Mutating a nanobody against a Rap1a immunity protein domain-containing protein from Rhodospirillales

Target sequence: MRMRPWAFAIVLCAIGVPRVSNAALTQDSFVLRNAGDLVDLCSADQSDPLYTAATNFCHGFLVGVVRVLQEEESAHKARQMFCIPEPMPTRNEGIAKFVQWAKANPGQMNQQATDAVAAALAQEYPCPRSSRERNR

Starting nanobody, numbered sequentially along the chain: EVQLLESGGGLVQPGGSLRLSCAASGRNFTPLFQAWFRQAPGKERELVSEIRVNGSIDYADSVKGRFTISRDNSKNTLYLQMNSLKPEDTAVYYCNARTAGSLRLVSYWGQGTLVTVSS

Structure prediction before any mutation:
Amino acid sequence: MRMRPWAFAIVLCAIGVPRVSNAALTQDSFVLRNAGDLVDLCSADQSDPLYTAATNFCHGFLVGVVRVLQEEESAHKARQMFCIPEPMPTRNEGIAKFVQWAKANPGQMNQQATDAVAAALAQEYPCPRSSRERNR
Amino acid sequence: EVQLLESGGGLVQPGGSLRLSCAASGRNFTPLFQAWFRQAPGKERELVSEIRVNGSIDYADSVKGRFTISRDNSKNTLYLQMNSLKPEDTAVYYCNARTAGSLRLVSYWGQGTLVTVSS
């Protein structure tokens, strides 16, 4: 039996409800081999010693992708692929929305983390459609 | 590099139907948006219909109920079923796809296929 705490200790143990959590984070989690690694950082358990690092890394990565794509749109006068609402999402709201997207899109976890974030932005933050939209 | 090739245009009588196809060729084509645009002589290019990566679809008001966009991801092909065609649907129809691979925004266009609706 794998009780932790032995909460169970005898069924009487100390006794927290066993936590269902992601695998513990390591420094390797920050290498970001794929989108799944980013989701692991974004979903970090509050008890993980790396929680603060993972959460701030996740938020910074999401914001970084938003900014680069917005600069790319501006530089090429391209049509917007996503529209961030006003008021802007908070850190926690942005992270939660990305994690929710990832849970709904498990087949996309082997792609590059930057590509996954771009797909999530386009899907979760749609722009109002205009009937006069042109080649921009 | 990705290339888009439209087919299925032609001459058709009012009330008729056509089905346009847009085959994508190239490595790892994973668009965030796929769309049909059209351009009638002397007019600006306009959006006809768009399908997003999540499957949500929009239509121009002038084609709602008559046109249906769809795609077959196994063939990397986008379709436009056009029913109840009218003379004002006469245009060159263009396939469009937009991607954001490696944080680059790329828009691909086909060469277009002509649709003529007349008696």

Every structure and outcome here is a prediction, and none rests on a binding measurement.

What does G101→Y, in the nanobody's CDR3, do to the starting design? It is predicted to improve binding and becomes the running best. The glycine only grazed target D115, and the tyrosine lightly brushes Q112 as well. Such faint contacts hardly explain the gain, although replacing a flexible glycine may steady the loop.

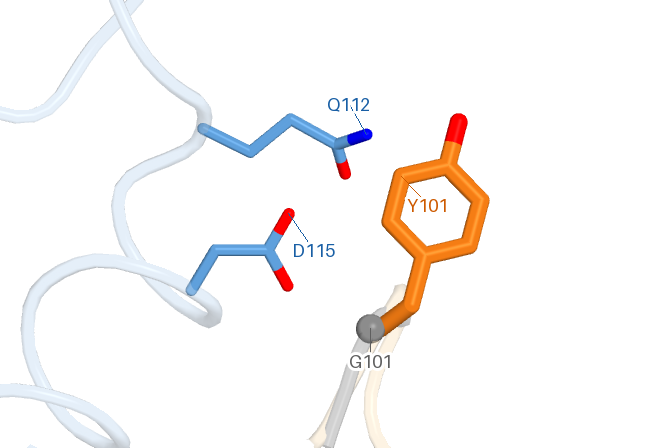
G101→Y near target Q112 and D115, with the old residue in gray, the new in orange and the target's residues in blue. Here and below, any dashes link polar atoms that lie close in one sampled model; only those that persist from model to model count as bonds in the text.

How does I57→Y/D58→K in CDR2 compare with the running best? This design is expected to be a weaker binder and is dropped. D58 rested against target R129, whereas the lysine sits near the like charge of target R79. Y57 merely grazes R129, where the isoleucine had no steady contact, and the nanobody shifts on the target. Repulsion is a plausible cause, but neither mutation is tested alone.

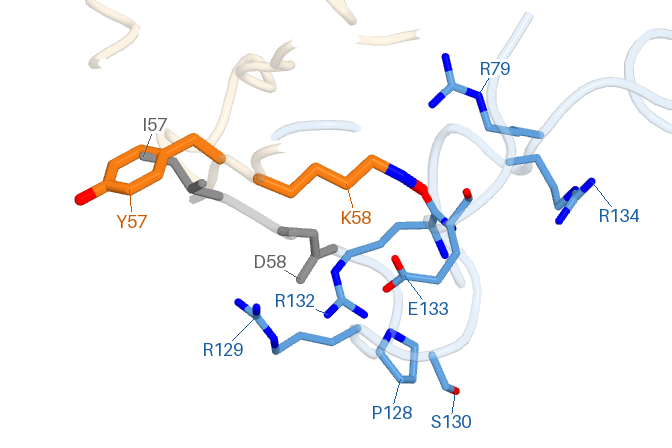
I57→Y/D58→K with target R79, R129 and R132.

What follows from R98→Q/T99→V/Y101→R, all in CDR3? Predicted binding is essentially unchanged, so the running best stays. R98 hydrogen-bonded to the backbone of target R79 and lay against that residue, bringing two positive charges close. Q98 leans on target M81 instead. V99 loses the threonine's faint touch on M81, and R101 only skims target D115. Relief from repulsion may offset the lost hydrogen bond, though the individual effects cannot be separated.

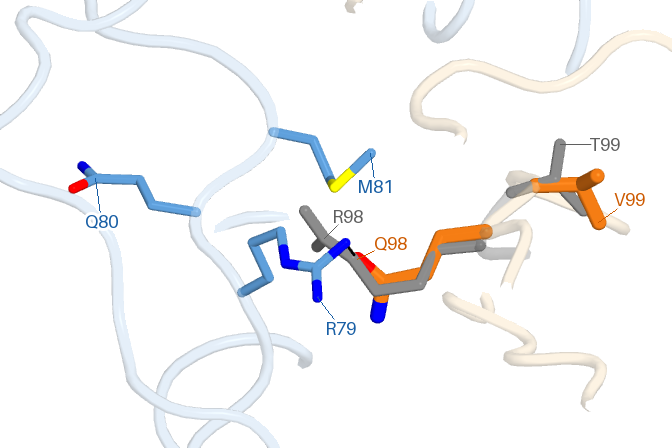
R98→Q/T99→V beside target R79, Q80 and M81.

What about T99→F on its own? Computed binding goes down, and the threonine stays. It only grazed target M81, but the phenylalanine finds no steady partner at all, and neighboring R98 loses its hydrogen bond to the target R79 backbone. The bulky ring may disturb the loop while adding nothing to the interface.

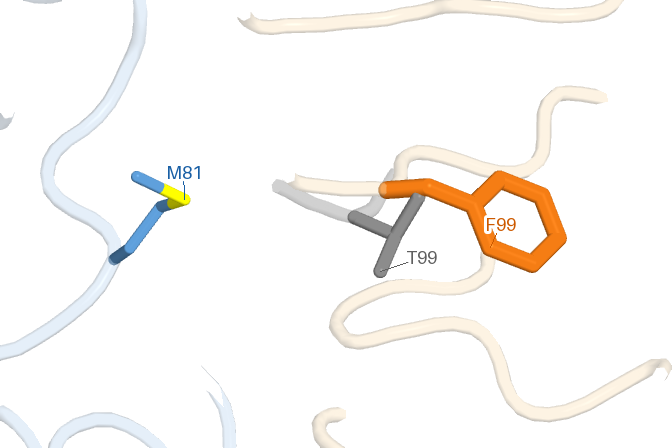
T99→F near target M81.

Does S102→T in CDR3 make a difference? The mutation is predicted to be harmless but brings no gain, and it is not kept. Both residues hydrogen-bond to target D115 through their own backbone, so a similar small side chain can be expected to leave that link intact.

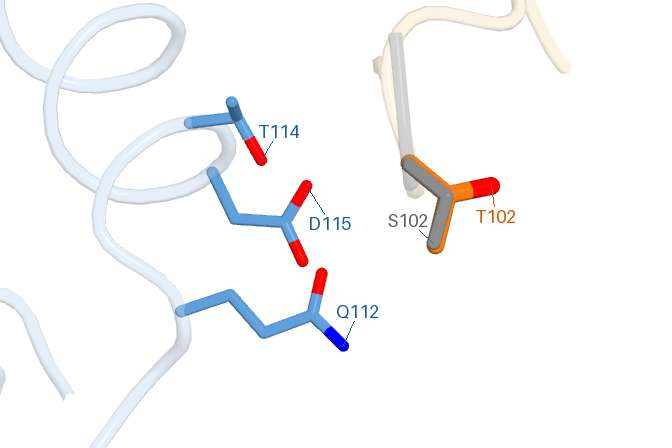
S102→T with target Q112, T114 and D115.

How does the design fare with R52→K/R98→G, spanning CDR2 and CDR3? Predicted binding is sharply reduced, and both mutations are discarded. Before, R52 brushed target P126 and C127, while R98 engaged target R79. Now the nanobody cannot be placed on the target with confidence, so there are no new contacts to interpret. Glycine could loosen CDR3, but the loss cannot be assigned to either mutation.

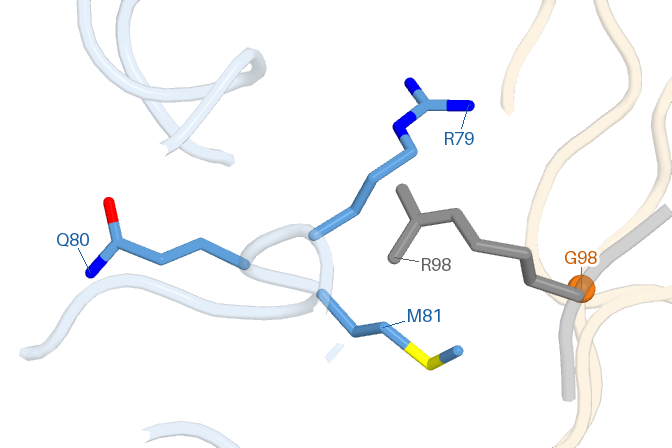
R98→G at the site by target R79, Q80 and M81.

What happens with R52→D? This design is expected to be a much stronger binder and takes over as the running best. The arginine made only glancing contact with target P126 and C127, but the aspartate forms a salt bridge with target R132. Nanobody V53 also settles against target A122. CDR2 faces an arginine-rich patch, so removing a positive charge probably helps alongside the new pairing.

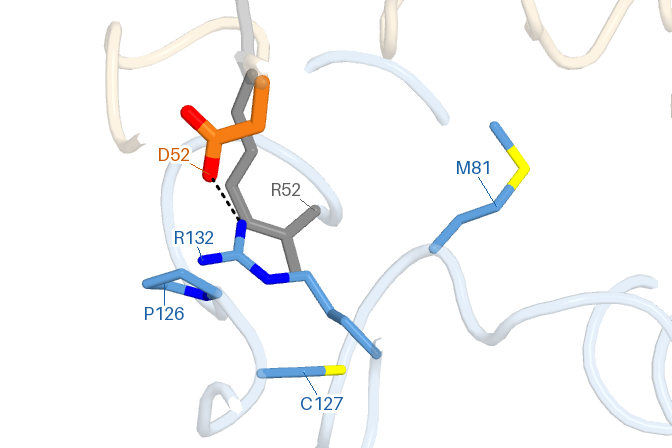
R52→D among target M81, P126, C127 and R132.

With D52 in place, what is the effect of S102→I? It is predicted to impair binding, so serine remains. In the running best, S102 now also hydrogen-bonds to target Q112. Isoleucine keeps the backbone bond to target D115 but has no polar group to offer Q112. The nanobody shifts, L105 leaves target E72 and E73, and R98 loses its bond to the target R79 backbone. Since threonine was tolerated earlier, this spot seems to suit a small hydroxyl side chain.

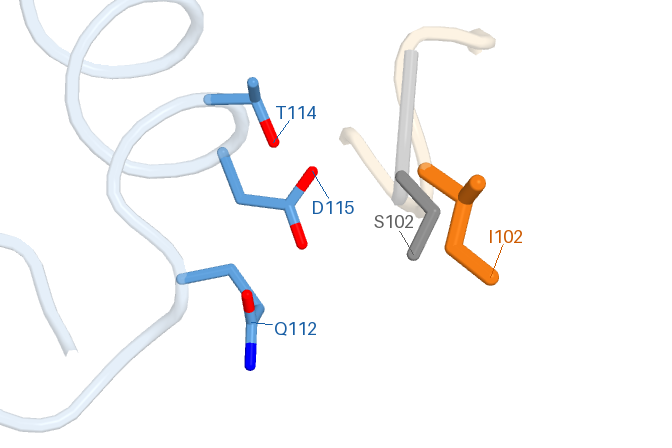
S102→I with target Q112, T114 and D115.

How does the interface respond to L103→W in CDR3? Computed binding falls, and the leucine is retained. It nestles against target V65, V68, L69 and T114, a largely hydrophobic helical surface. Tryptophan reaches target F61 but gives up L69, and framework R45 ends up near the like charge of target R136. Both side chains are hydrophobic, so leucine's advantage may be one of shape.

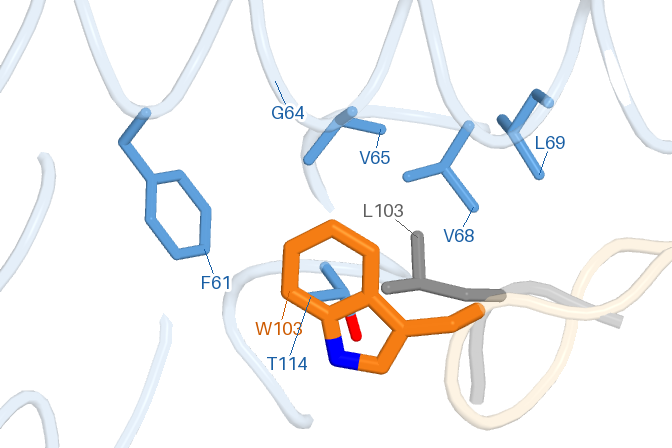
L103→W with target F61, V65, V68, L69 and T114.

What comes of V53→Q/Y101→H, in CDR2 and CDR3? Together they are predicted to be harmful and are set aside. V53 lay against target A122 and Q123. Glutamine keeps Q123 and hydrogen-bonds to the target A119 backbone, but loses A122. H101 grazes target D115 without the tyrosine's touch on Q112. As the nanobody shifts, R104 gains a salt bridge with target E72, while N54 leaves target Q123 and R98 lets go of target R79. The new polar contacts apparently do not repay these losses.

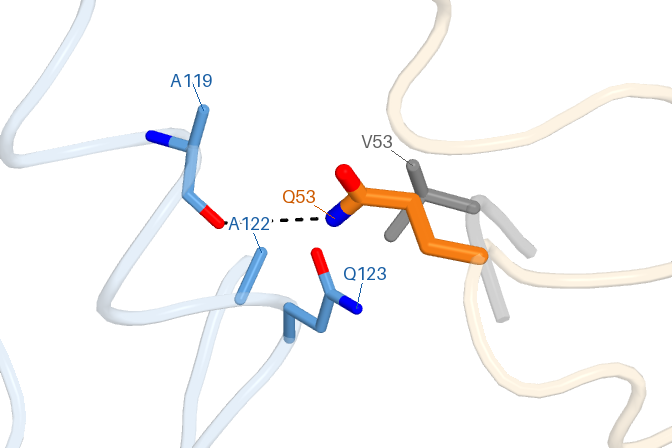
V53→Q beside target A119, A122 and Q123.

What does D58→F do in CDR2? Predicted binding stays about the same, and the running best keeps its aspartate. D58 by now forms salt bridges with target R129 and R132. Phenylalanine instead lies against R129 and E133, while nanobody D52 draws up against R132. Packing seems able to substitute for charge pairing here.

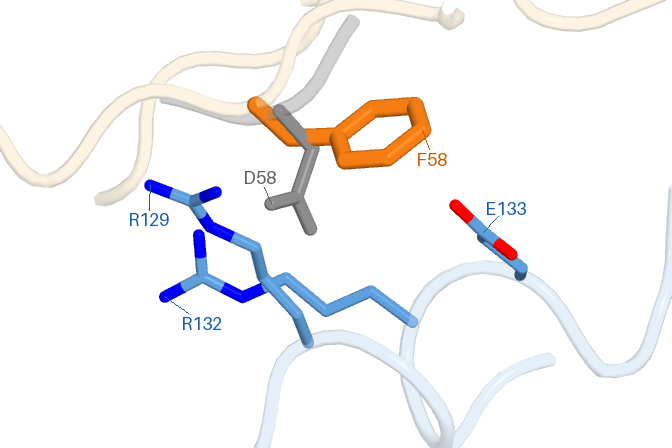
D58→F with target R129, R132 and E133.

How does T30→I/S56→D/S102→N, one mutation in each CDR, perform? The result is expected to be a weaker binder and is not carried forward. T30 had no steady contact, whereas I30 rests on target Q108, Q111 and A119. D56 only grazes target R132, to which the serine hydrogen-bonded, so an acid near an arginine need not form a salt bridge. N102 preserves the bonds to target Q112 and D115. Elsewhere, R98 releases target R79 and L103 slips off target L69. No single mutation can be blamed.

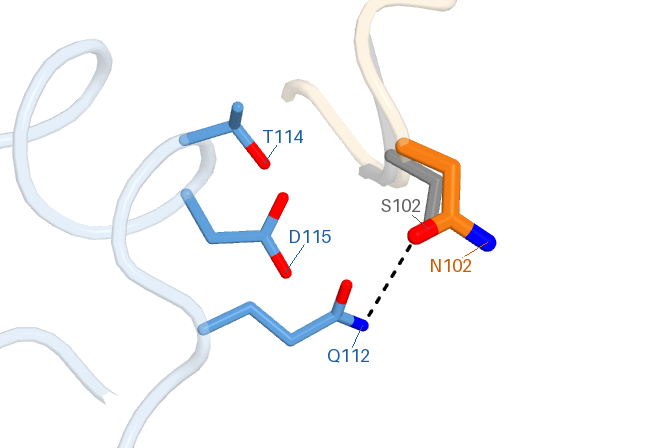
S102→N with target Q112, T114 and D115.

What is the outcome of F33→L/N54→L, in CDR1 and CDR2? Computed binding drops steeply, leaving the running best in place. Position 33 trades target M81 for R79. L54 lies against target Q123 and P126 but cannot make the asparagine's hydrogen bond to the Q123 backbone. Again R98 loses target R79 and L103 loses target L69. These losses may add up, but they do not show which leucine is responsible.

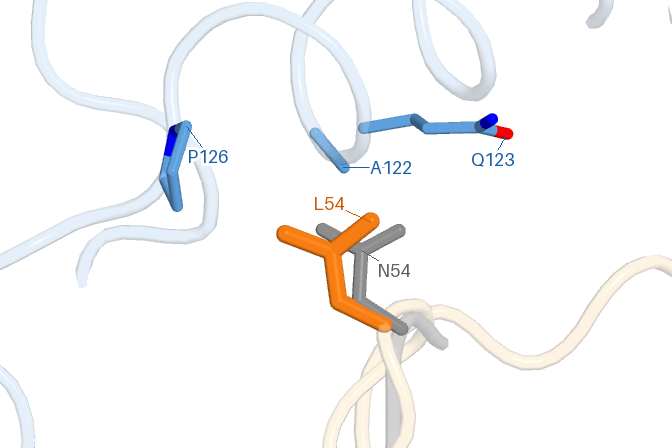
N54→L beside target A122, Q123 and P126.

What does Y101→Q do by itself? Predicted binding is reduced, so the tyrosine stays. Glutamine still skims target D115 but no longer Q112, and the nanobody shifts. R104 gains a salt bridge with target E72, but D58 loses its bridge to target R129, V53 leaves target A122, and R98 loses its bond to the target R79 backbone. Tyrosine may help position the nanobody despite touching so little, although arginine was tolerated here alongside other mutations.

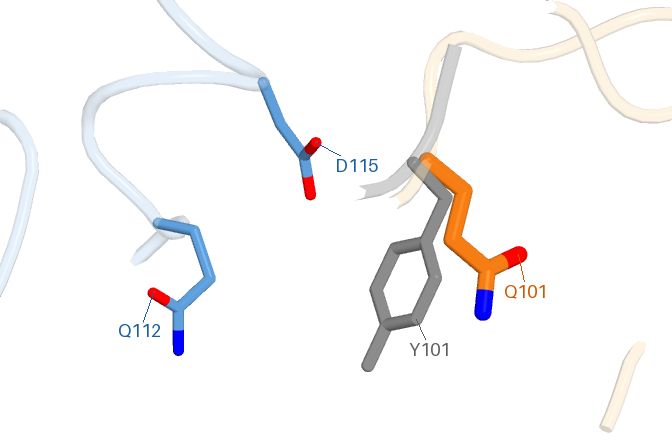
Y101→Q near target Q112 and D115.

How do T30→I/R98→Q, in CDR1 and CDR3, behave as a pair? They are predicted to be helpful and give a new running best. Where threonine had no steady partner, I30 lies against the target's W101, Q108, Q111 and A119. Q98 hydrogen-bonds to target R79 without arginine's like charge. The nanobody shifts, gaining a backbone bond from N28 to target Q111, while S102 loses target Q112, L105 loses target E72, and F33 moves from target M81 to R79. Added packing and reduced repulsion are plausible reasons, but their shares are unknown. Each mutation appeared earlier in a combination that brought no gain.

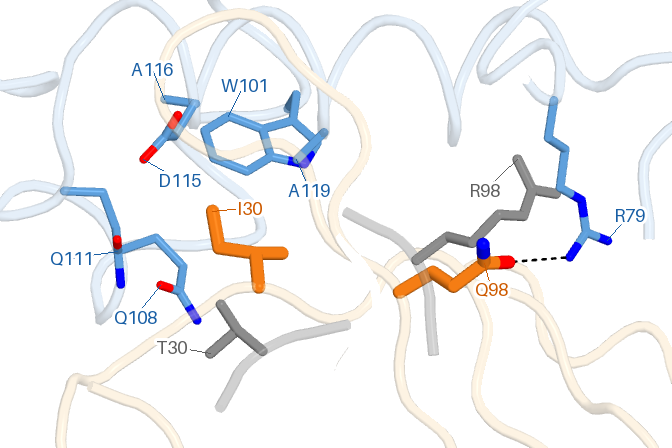
T30→I/R98→Q with target R79, W101, Q108, Q111 and A119.

What results from F33→L/D52→W/S56→N, in CDR1 and CDR2? Predicted binding is improved, and all three are carried forward. W52 gives up the salt bridge with target R132 and spreads across R79, M81 and R132. L33 adds target M81 to the phenylalanine's contact with R79, and N56 rests against R132 in place of the serine's hydrogen bond. S102 regains target Q112 and L105 regains target E72, while the hydrogen bonds from N28, N54 and Q98 are lost. A smaller residue at 33 may make room for tryptophan, whose ring suits methionine and arginine side chains, but the mutations are only tested together. F33→L also featured in a steep predicted loss, so its partners evidently matter.

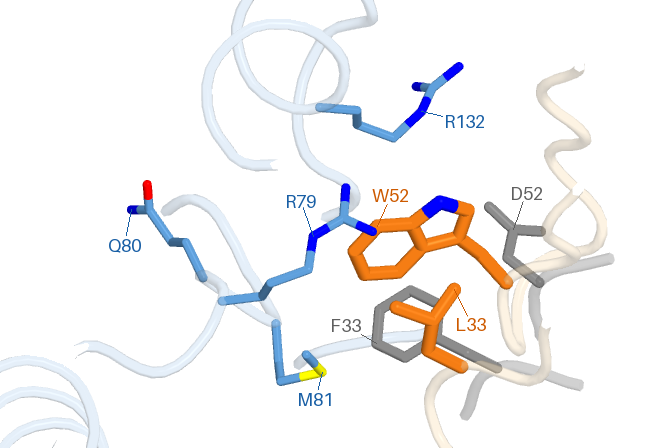
F33→L/D52→W with target R79, Q80, M81 and R132.

That design is the best overall. It carries T30→I/F33→L/R52→W/S56→N/R98→Q/G101→Y, has a confidently modelled interface, and is predicted to bind far more strongly than the starting nanobody.

Final sequence: EVQLLESGGGLVQPGGSLRLSCAASGRNFIPLLQAWFRQAPGKERELVSEIWVNGNIDYADSVKGRFTISRDNSKNTLYLQMNSLKPEDTAVYYCNAQTAYSLRLVSYWGQGTLVTVSS

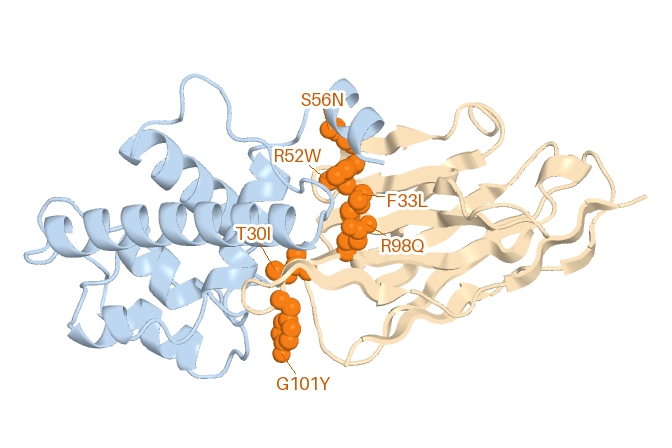
The whole final complex, with the target in pale blue, the nanobody in pale orange and the side chains that differ from the start as orange spheres.

Against this target, the predictions favor hydrophobic side chains of suitable shape: nanobody L103 on target V65, V68 and T114, L32 and V53 around A122, I30 by Q108, Q111 and A119, and L33 with W52 over R79 and M81. Nanobody L105 rests along target E72 and E73. In CDR3 they also favor tyrosine at 101 and a small hydroxyl residue at 102, whose backbone bonds to target D115.

Facing target R79, R129 and R132, the predictions favor acidic or neutral residues: E50 pairing with R79, aspartate or phenylalanine at 58, aspartate at 52 or tryptophan together with L33 and N56, and glutamine at 98 together with I30. They argue against positive charge at 52 or 58, bulky rings at 99 or 103, glutamine at 101 and isoleucine at 102. Glycine at 98, glutamine at 53 and leucine at 54 also call for caution, though each is seen only alongside another mutation.